Side-chain replacements in an antibody Fv modelled against UPF0235 protein EPN93_19390

The starting design was an antibody Fv, made of heavy (HC) and light (LC) chain variable domains, set against a helix of the target and the strands and loop beside it. The target was UPF0235 protein EPN93_19390 from an unclassified Spirochaetota bacterium, possibly a single domain of it. All structures and outcomes were computed, and none was confirmed by experiment.

Target sequence: MSYGIWMSAGYCMESKQISRIDIRVAPKSSQSKIVIEESARIKVFVNSPPADGKANAECIRLMARALDISKSRIEIEKGASARTKRIAITGLTTDEILKRLTHHVESSR

Starting design: VH: QVQLVQSGAEVKKPGASVKVSCKASGFTKKNVVIHWVRQAPGQRLEWMGWIPLDEGKIIYDAKFQGRVTITRDTSASTAYMELSSLRSEDTAVYYCARLRDNFPRRAVWGQGTLVTVSS VL: DIVMTQSPDSLAVSLGERATINCKSSQSVLNEDIGADSLAWYQQKPGQPPKLLIYWARLRGSGVPDRFSGSGSGTDFTLTISSLQAEDVAVYYCKQYLDRITFGGGTKVEIK

Predicted starting complex, target first:
Amino acid sequence: MSYGIWMSAGYCMESKQISRIDIRVAPKSSQSKIVIEESARIKVFVNSPPADGKANAECIRLMARALDISKSRIEIEKGASARTKRIAITGLTTDEILKRLTHHVESSR
Amino acid sequence: QVQLVQSGAEVKKPGASVKVSCKASGFTKKNVVIHWVRQAPGQRLEWMGWIPLDEGKIIYDAKFQGRVTITRDTSASTAYMELSSLRSEDTAVYYCARLRDNFPRRAVWGQGTLVTVSS
Amino acid sequence: DIVMTQSPDSLAVSLGERATINCKSSQSVLNEDIGADSLAWYQQKPGQPPKLLIYWARLRGSGVPDRFSGSGSGTDFTLTISSLQAEDVAVYYCKQYLDRITFGGGTKVEIK
Repeated sequence: MSYGIWMSAGYCMESKQISRIDIRVAPKSSQSKIVIEESARIKVFVNSPPADGKANAECIRLMARALDISKSRIEIEKGASARTKRIAITGLTTDEILKRLTHHVESSR
Repeated sequence: QVQLVQSGAEVKKPGASVKVSCKASGFTKKNVVIHWVRQAPGQRLEWMGWIPLDEGKIIYDAKFQGRVTITRDTSASTAYMELSSLRSEDTAVYYCARLRDNFPRRAVWGQGTLVTVSS
Repeated sequence: DIVMTQSPDSLAVSLGERATINCKSSQSVLNEDIGADSLAWYQQKPGQPPKLLIYWARLRGSGVPDRFSGSGSGTDFTLTISSLQAEDVAVYYCKQYLDRITFGGGTKVEIK
């Protein structure tokens, strides 16, 4: 844990950057994928039902794969029981997140 | 992939109307949004409005509200832009485009339609 | 309406030198859902439709050379061509896409 000990001293590194985006989750879909709508809204389709946190877990897995980061760097900060969720992502800037999501969506279809 | 093919160049007299067509081909997704943008010689690009090809609101820029009518024929995958009460300053190249700035490889411009308004 | 103002109107730059184009919006173009500025840069050569260079203020479009970069946030944005090439002679437009669409007035870039 190369940097965990001194985080409490108010030090901030780029790898600890927290970026936030709003997404909309559509559960019980026949597809498991990420779509960026014309309005730039990020929509995540999951197979899982909304119950028991299954949709949320699948959403985190999809986002982790699309961003090429571990699931532990992705947290649903707000809206765990809502369609619109605020996702906190550690260690990537918003520019990096958008670049990776755009690449993922273009590559997948 | 989407290709946008526009109708040919037009010469019109002042006071007339012009209707430019924009056919989307290679179209595999529903509800493609078509934008209309014009450019007079030596002038800036002017956005005129947009229309979803299947369902949704038609949005106009305020400058053109009242003179422009944007319509669609969903079965023909075609959008139309009609500009009425033409003046010489309406001489321009009129483009239709699918503007997906989030998806650069999916952005498509029509070839442009020159409309010349002269007596 | 969000008004986009570009400066300068024209710019002459020697081959291999830096070209800098500014764009200012009358109000913020930040998309709060995404946390990114809804700002694009386009290149237009005579007789051609515009070509996308930069989206979300700073991201290069596919196939766009590294010498093109976007910067800025909020209301003040810049397009930089780090080493001007002959093929970069064109008119450059900024565009906001937060609320409807507004293009800037354009900046003509020429070889000095």

Numbering runs sequentially along each chain, without an antibody numbering scheme. Binder residues carry the prefix HC or LC, and unprefixed residues belong to the target.

In CDR-L2, LC W56 rested on A40 and L98, LC R58 formed a salt bridge with D95, and LC L59 lay against D95, L98 and K99 on the helix. In CDR-L1, LC I34 contacted I42 and L98, while LC D33 made a backbone-to-backbone hydrogen bond with D22 despite their like charges. In CDR-H3, HC R100 paired with E38 and hydrogen-bonded to the I36 backbone, and HC F103 covered I36, V105 and E106. HC V33 of CDR-H1 also met E38. Each candidate was built from and compared with the best design so far, called the reference, which was initially the starting design.

1. When introduced together, K to D at HC position 29, Y to S at LC position 55 and L to A at LC position 59 were predicted to impair binding severely. The candidate had no reliable placement on the target. HC K29 in CDR-H1 had made no stable contact, and framework residue LC Y55 had only grazed T102, but LC L59 had covered part of the helix. Smaller LC side chains may have left that surface exposed, although the effect could not be separated from the HC charge reversal.

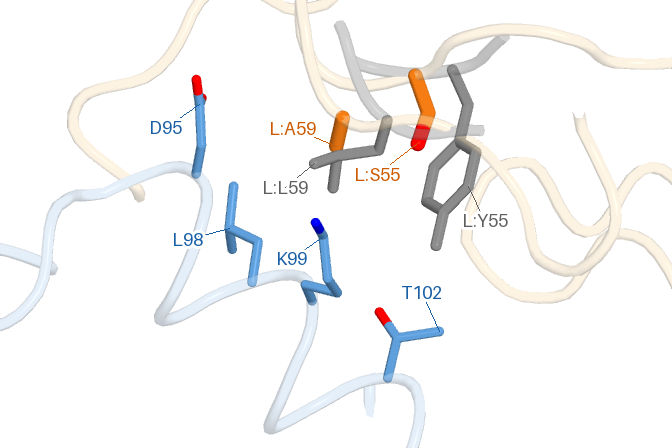
L to A at LC position 59 and Y to S at LC position 55 are shown with D95, L98, K99 and T102, with old side chains in gray, new ones in orange and target residues in blue. Here and below, any dashes link polar atoms that lie close in one sampled model; the description keeps to bonds found in a majority of the models.

2. For D to N at HC position 101, the prediction was a neutral change. Neither side chain at this CDR-H3 position held a stable target contact. HC K29 came to rest on R109, while HC R100 lost its bonds to E38 and the I36 backbone. These shifts may have offset each other, or those bonds may have contributed little. The reference was kept.

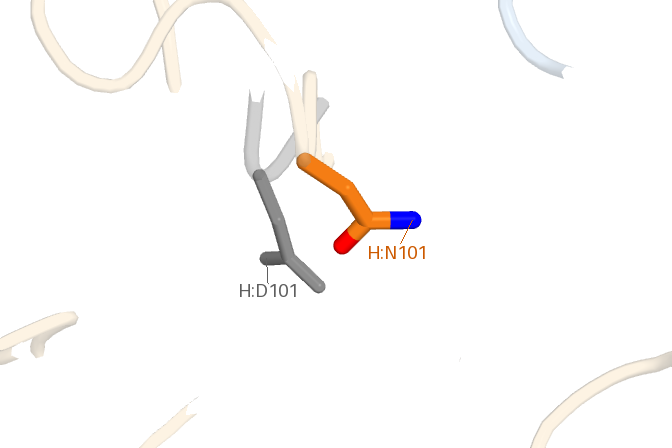
D to N at HC position 101 is shown, with no target residue near enough to draw.

3. Upon replacement of R with K at LC position 58, the complex was predicted to form less readily. Lysine retained the salt bridge with D95, and HC R106 gained a hydrogen bond to the E106 backbone, so the contacts did not explain the loss. Arginine's flat guanidinium group may engage this carboxylate better than a single amine does. LC R58 was retained.

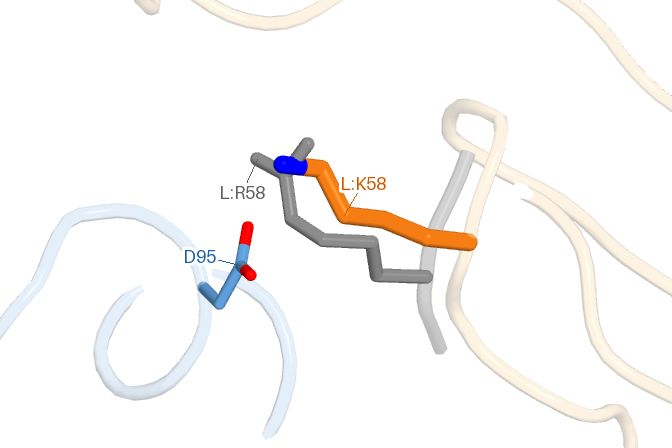
R to K at LC position 58 is shown with target D95.

4. Taken as a set, I to V at LC position 34, W to I at LC position 56 and L to F at LC position 59 gave a candidate expected to bind far less tightly than the reference. No dependable complex emerged. Each original side chain had contacted L98, and each replacement was still hydrophobic. This suggested that the patch required a particular shape as well as nonpolar character, without showing which replacement was at fault.

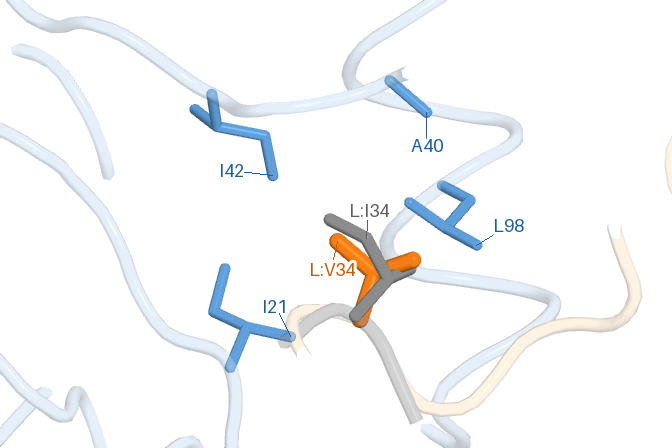
I to V at LC position 34 is shown with target I21, A40, I42 and L98.

5. With L to V at HC position 99, R to K at LC position 58 and L to M at LC position 59, predicted binding fell far below that of the reference. The binding position became uncertain. HC L99 in CDR-H3 had only brushed E38, whereas both LC residues had engaged the helix. Lysine at LC position 58 had been less damaging alone, so the more flexible methionine, the branched valine or their combination with it probably added to the loss.

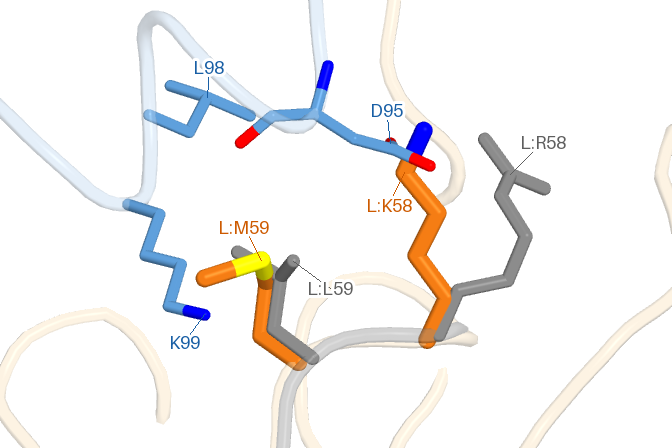
L to M at LC position 59 and R to K at LC position 58 are shown with target D95, L98 and K99, with the candidate overlaid on the reference complex.

6. The candidate carrying G to N at LC position 35 would presumably bind on par with the reference. Glycine at this CDR-L1 position had skimmed T94, and asparagine lightly reached both T94 and R20. HC K29 again met R109. The position appeared to have room for a small polar side chain but no firm partner for it, and the replacement was not kept.

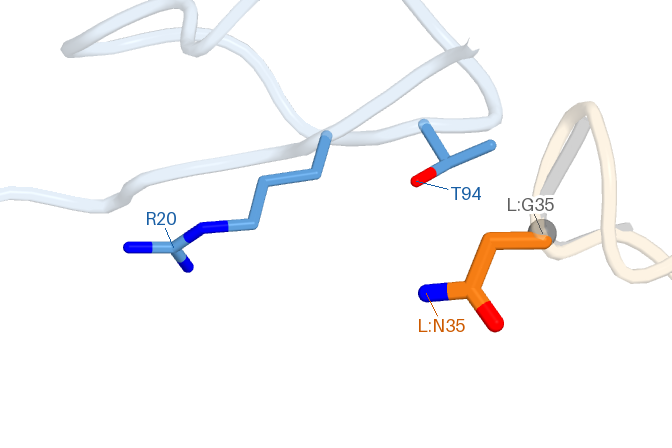
G to N at LC position 35 is shown with target R20 and T94.

7. Introduced jointly, P to I at HC position 104, R to V at HC position 105 and R to S at LC position 58 greatly weakened predicted binding. The model found no convincing arrangement of the complex. Both CDR-H3 residues had been in marginal contact with E106, and losing the proline may have loosened the loop. Serine was also too short and lacked the charge to reproduce the salt bridge with D95. The individual contributions remained unresolved.

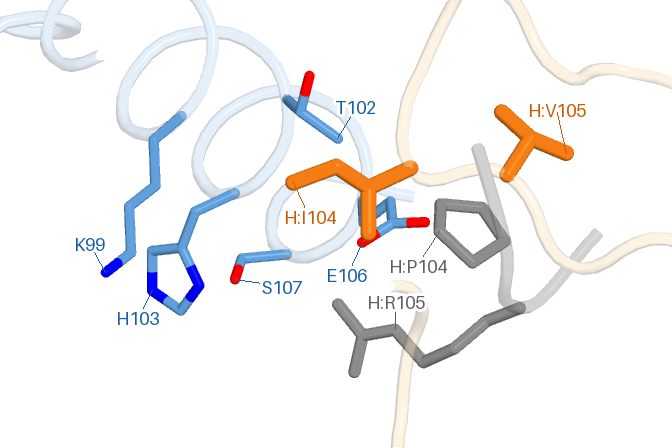
P to I at HC position 104 and R to V at HC position 105 are shown with target K99, T102, H103, E106 and S107, with the candidate overlaid on the reference complex.

8. For D to W at LC position 33, R to Y at LC position 58 and L to N at LC position 59, the computed result was a major setback. The candidate could not be positioned reliably. Tryptophan removed the like charge beside D22, but its bulk may have disturbed the backbone pairing there. The other replacements removed the positive partner of D95 and put a polar amide against the helix. Any of these could have contributed.

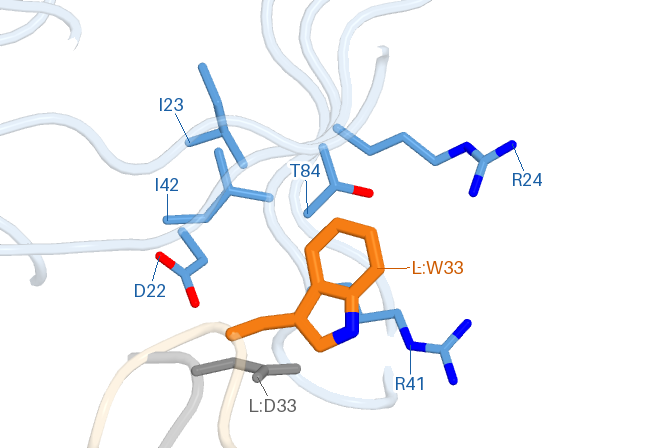
D to W at LC position 33 is shown with target D22, I23, R24, R41, I42 and T84.

9. Upon replacement of L with M at HC position 99, the modelled complex formed about as readily as before. Methionine, like leucine, only brushed E38, consistent with an exchange of similarly sized nonpolar residues at the margin of the contact. HC R106 settled against E106 and hydrogen-bonded to its backbone, without evident benefit. The reference stood.

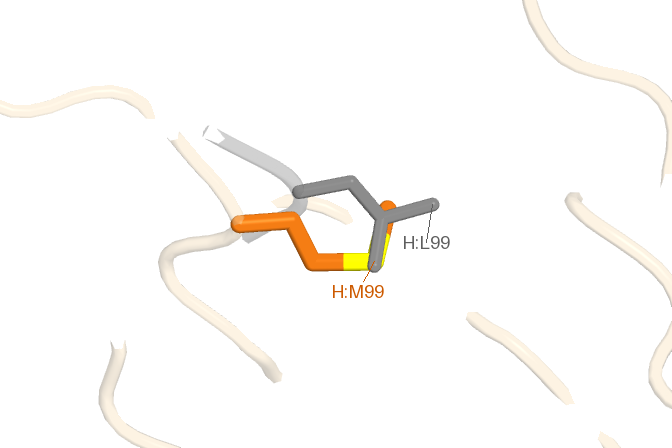
L to M at HC position 99 is shown, with no target residue within drawing range.

10. Taken together, N to D at HC position 102, P to V at HC position 104 and N to D at LC position 31 were expected to make binding much weaker. No trustworthy binding mode remained. HC N102 had lain in light contact with I36, E37, A40 and T102, LC N31 with S39 and A40, and HC P104 with E106. The new carboxylates would have approached the acidic E37 and E38 region, making repulsion plausible, though the lost proline offered another explanation.

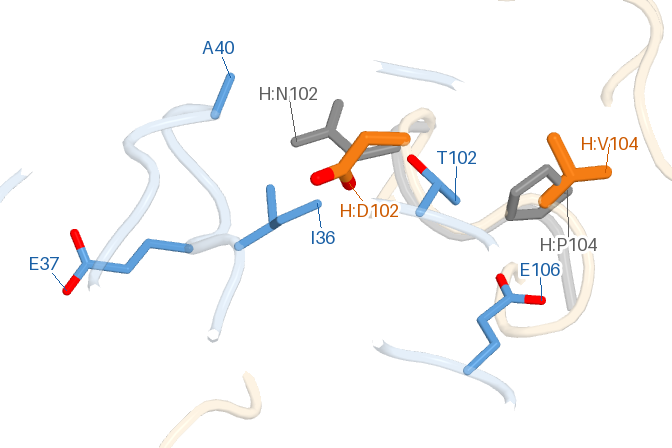
N to D at HC position 102 and P to V at HC position 104 are shown with target I36, E37, A40, T102 and E106.

11. The candidate with K to R at HC position 29, F to Y at HC position 103 and R to D at HC position 106 underperformed the reference by a wide margin in predicted binding. Its position on the target was poorly defined. HC K29 had lacked a stable partner, but tyrosine added a hydroxyl where HC F103 had met I36, V105 and E106. HC R106 had grazed V105, E106 and R109, and aspartate there may have been repelled by E106. No replacement was tested in isolation.

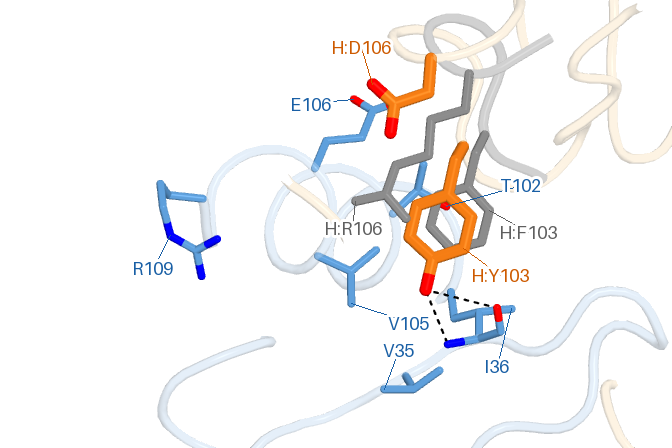
F to Y at HC position 103 and R to D at HC position 106 are shown with target V35, I36, T102, V105, E106 and R109.

12. The candidate carrying W to V at LC position 56 would presumably bind much more weakly than the reference. This replacement alone was enough to leave no credible complex. The indole had spanned A40 and L98, and valine probably offered too little surface to join strand and helix in the same way. The same deficit could account for candidate 4, which had isoleucine here.

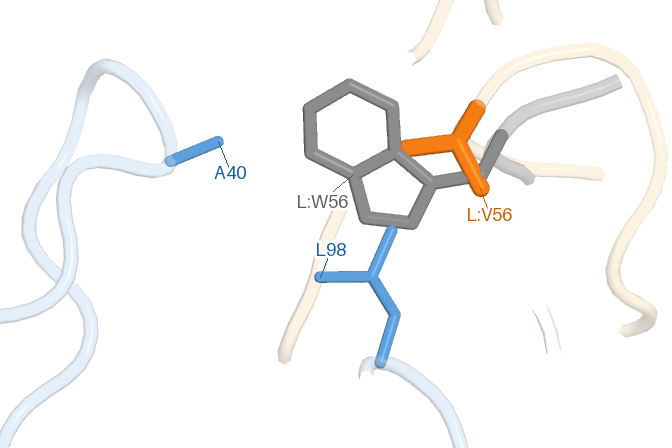
W to V at LC position 56 is shown with target A40 and L98.

13. When introduced into the reference, L to A at HC position 99, N to D at LC position 31 and D to E at LC position 33 were predicted to impair binding sharply. Again no placement was dependable. Alanine removed bulk from a residue that had scarcely reached E38, and glutamate lengthened the acidic side chain beside D22. Aspartate at LC position 31, near S39 and A40, was shared with candidate 10, which made it a suspect without establishing it as the cause.

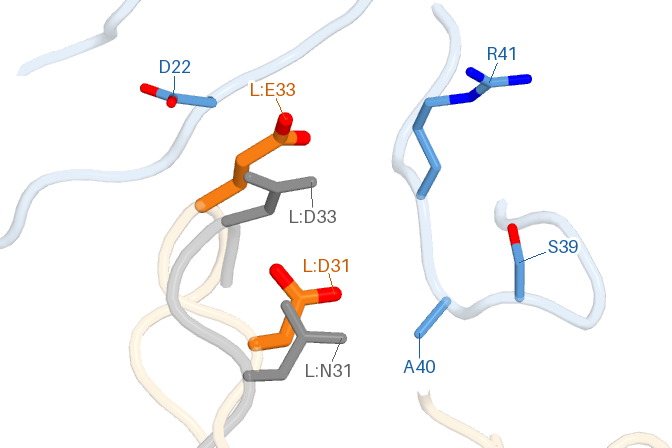
D to E at LC position 33 and N to D at LC position 31 are shown with target D22, S39, A40 and R41.

14. For R to K at HC position 100, the computed effect was neutral. Lysine preserved the salt bridge with E38 but lost the hydrogen bond to the I36 backbone, suggesting that this bond added little. Unlike LC position 58, this site accepted either basic residue. The reference kept its arginine.

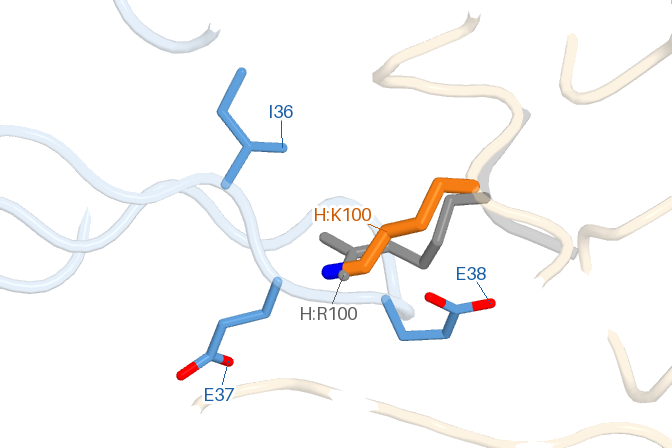
R to K at HC position 100 is shown with target I36, E37 and E38.

15. Upon replacement of D with N at HC position 101, R with T at HC position 105 and I with V at LC position 34, the complex was predicted to form more readily. HC T105 hydrogen-bonded to E106, which arginine had only grazed, HC N101 lightly reached E38, and LC V34 preserved the contacts with I42 and L98. HC N102 now rested on A40 and hydrogen-bonded to the backbones of E37 and E38. These gains apparently outweighed the loss of the HC R100 bonds to I36 and E38 and of the contact between LC L59 and L98. Asparagine at HC position 101 had been neutral alone, so the benefit probably involved the other replacements or the combination. All were carried forward in the new reference.

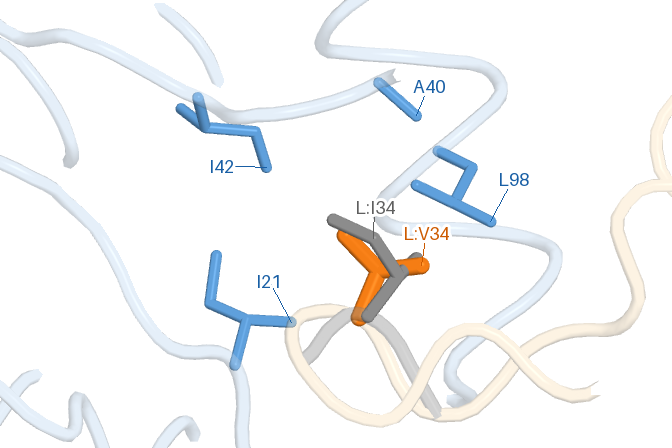
I to V at LC position 34 is shown with target I21, A40, I42 and L98.

16. Taken alone, L to Y at LC position 59 gave a candidate expected to bind more tightly than the reference. Leucine had contacted D95 and K99, whereas tyrosine lay against D95 only, and the Fv shifted on the target. HC R98 gained a salt bridge with E106, HC N31 met V105, and HC N101 closed on E38. HC F103 left I36 and V105, and HC N102 lost its bond to the E38 backbone. The benefit therefore seemed to come from the new fit across the interface more than from the ring's own contact. This candidate became the reference.

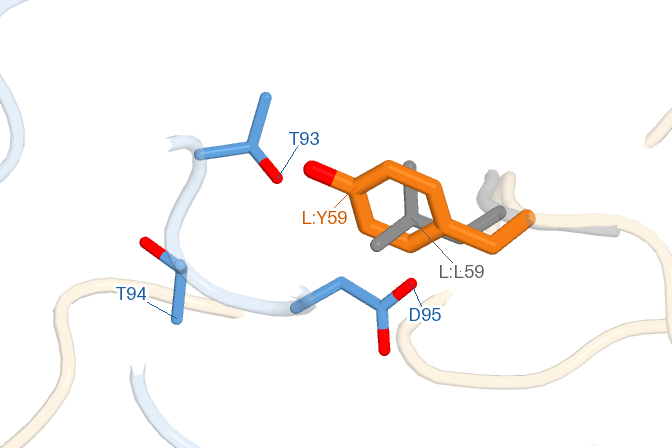
L to Y at LC position 59 is shown with target T93, T94 and D95, with the previous binder overlaid on the new complex.

The best design was candidate 16, which carried HC N101, HC T105, LC V34 and LC Y59. Its modelled interface was well defined, and its predicted binding far exceeded that of the starting design.

Final design: VH: QVQLVQSGAEVKKPGASVKVSCKASGFTKKNVVIHWVRQAPGQRLEWMGWIPLDEGKIIYDAKFQGRVTITRDTSASTAYMELSSLRSEDTAVYYCARLRNNFPTRAVWGQGTLVTVSS VL: DIVMTQSPDSLAVSLGERATINCKSSQSVLNEDVGADSLAWYQQKPGQPPKLLIYWARYRGSGVPDRFSGSGSGTDFTLTISSLQAEDVAVYYCKQYLDRITFGGGTKVEIK

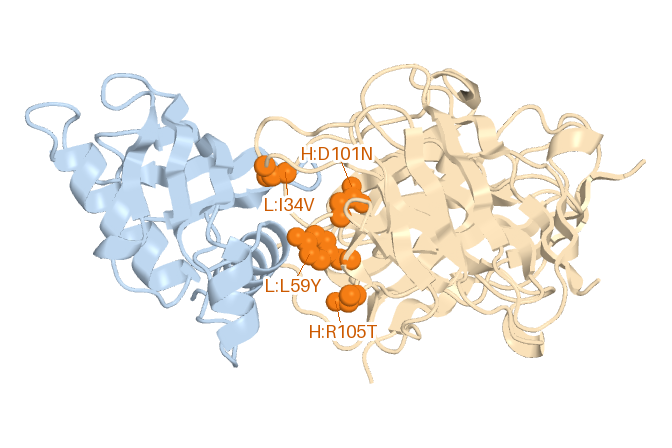
The whole final complex is shown with the target in pale blue, the binder in pale orange and side chains differing from the start as orange spheres.

For this target, the predictions favored nonpolar cover of L98, with tryptophan at LC position 56 and a branched aliphatic residue at LC position 34. Further along the helix, aromatic side chains met D95, K99 and T102: LC Y59 lay on D95, LC Y55 hydrogen-bonded to D95 and K99, and HC F103 rested on K99 and T102. E106 took positive partners, HC R98 and HC R100.

Around the E38 loop, the favored design used mostly neutral hydrogen-bonding groups. HC H35 bonded to E38, with HC V33 and HC W50 alongside, and HC N102, HC N101 and LC N31 bonded to the backbones of E37, E38 and S39, respectively. LC D33 kept its backbone pairing with D22 and formed a salt bridge with R24.

The predictions argued most directly against a small side chain at LC position 56 and against lysine at LC position 58, although LC R58 no longer paired with D95 in the final model. Added negative charge near E37, E38 or E106, loss of HC P104, and small side chains at LC position 59 were also disfavored, but only in combinations, so those cautions were less certain.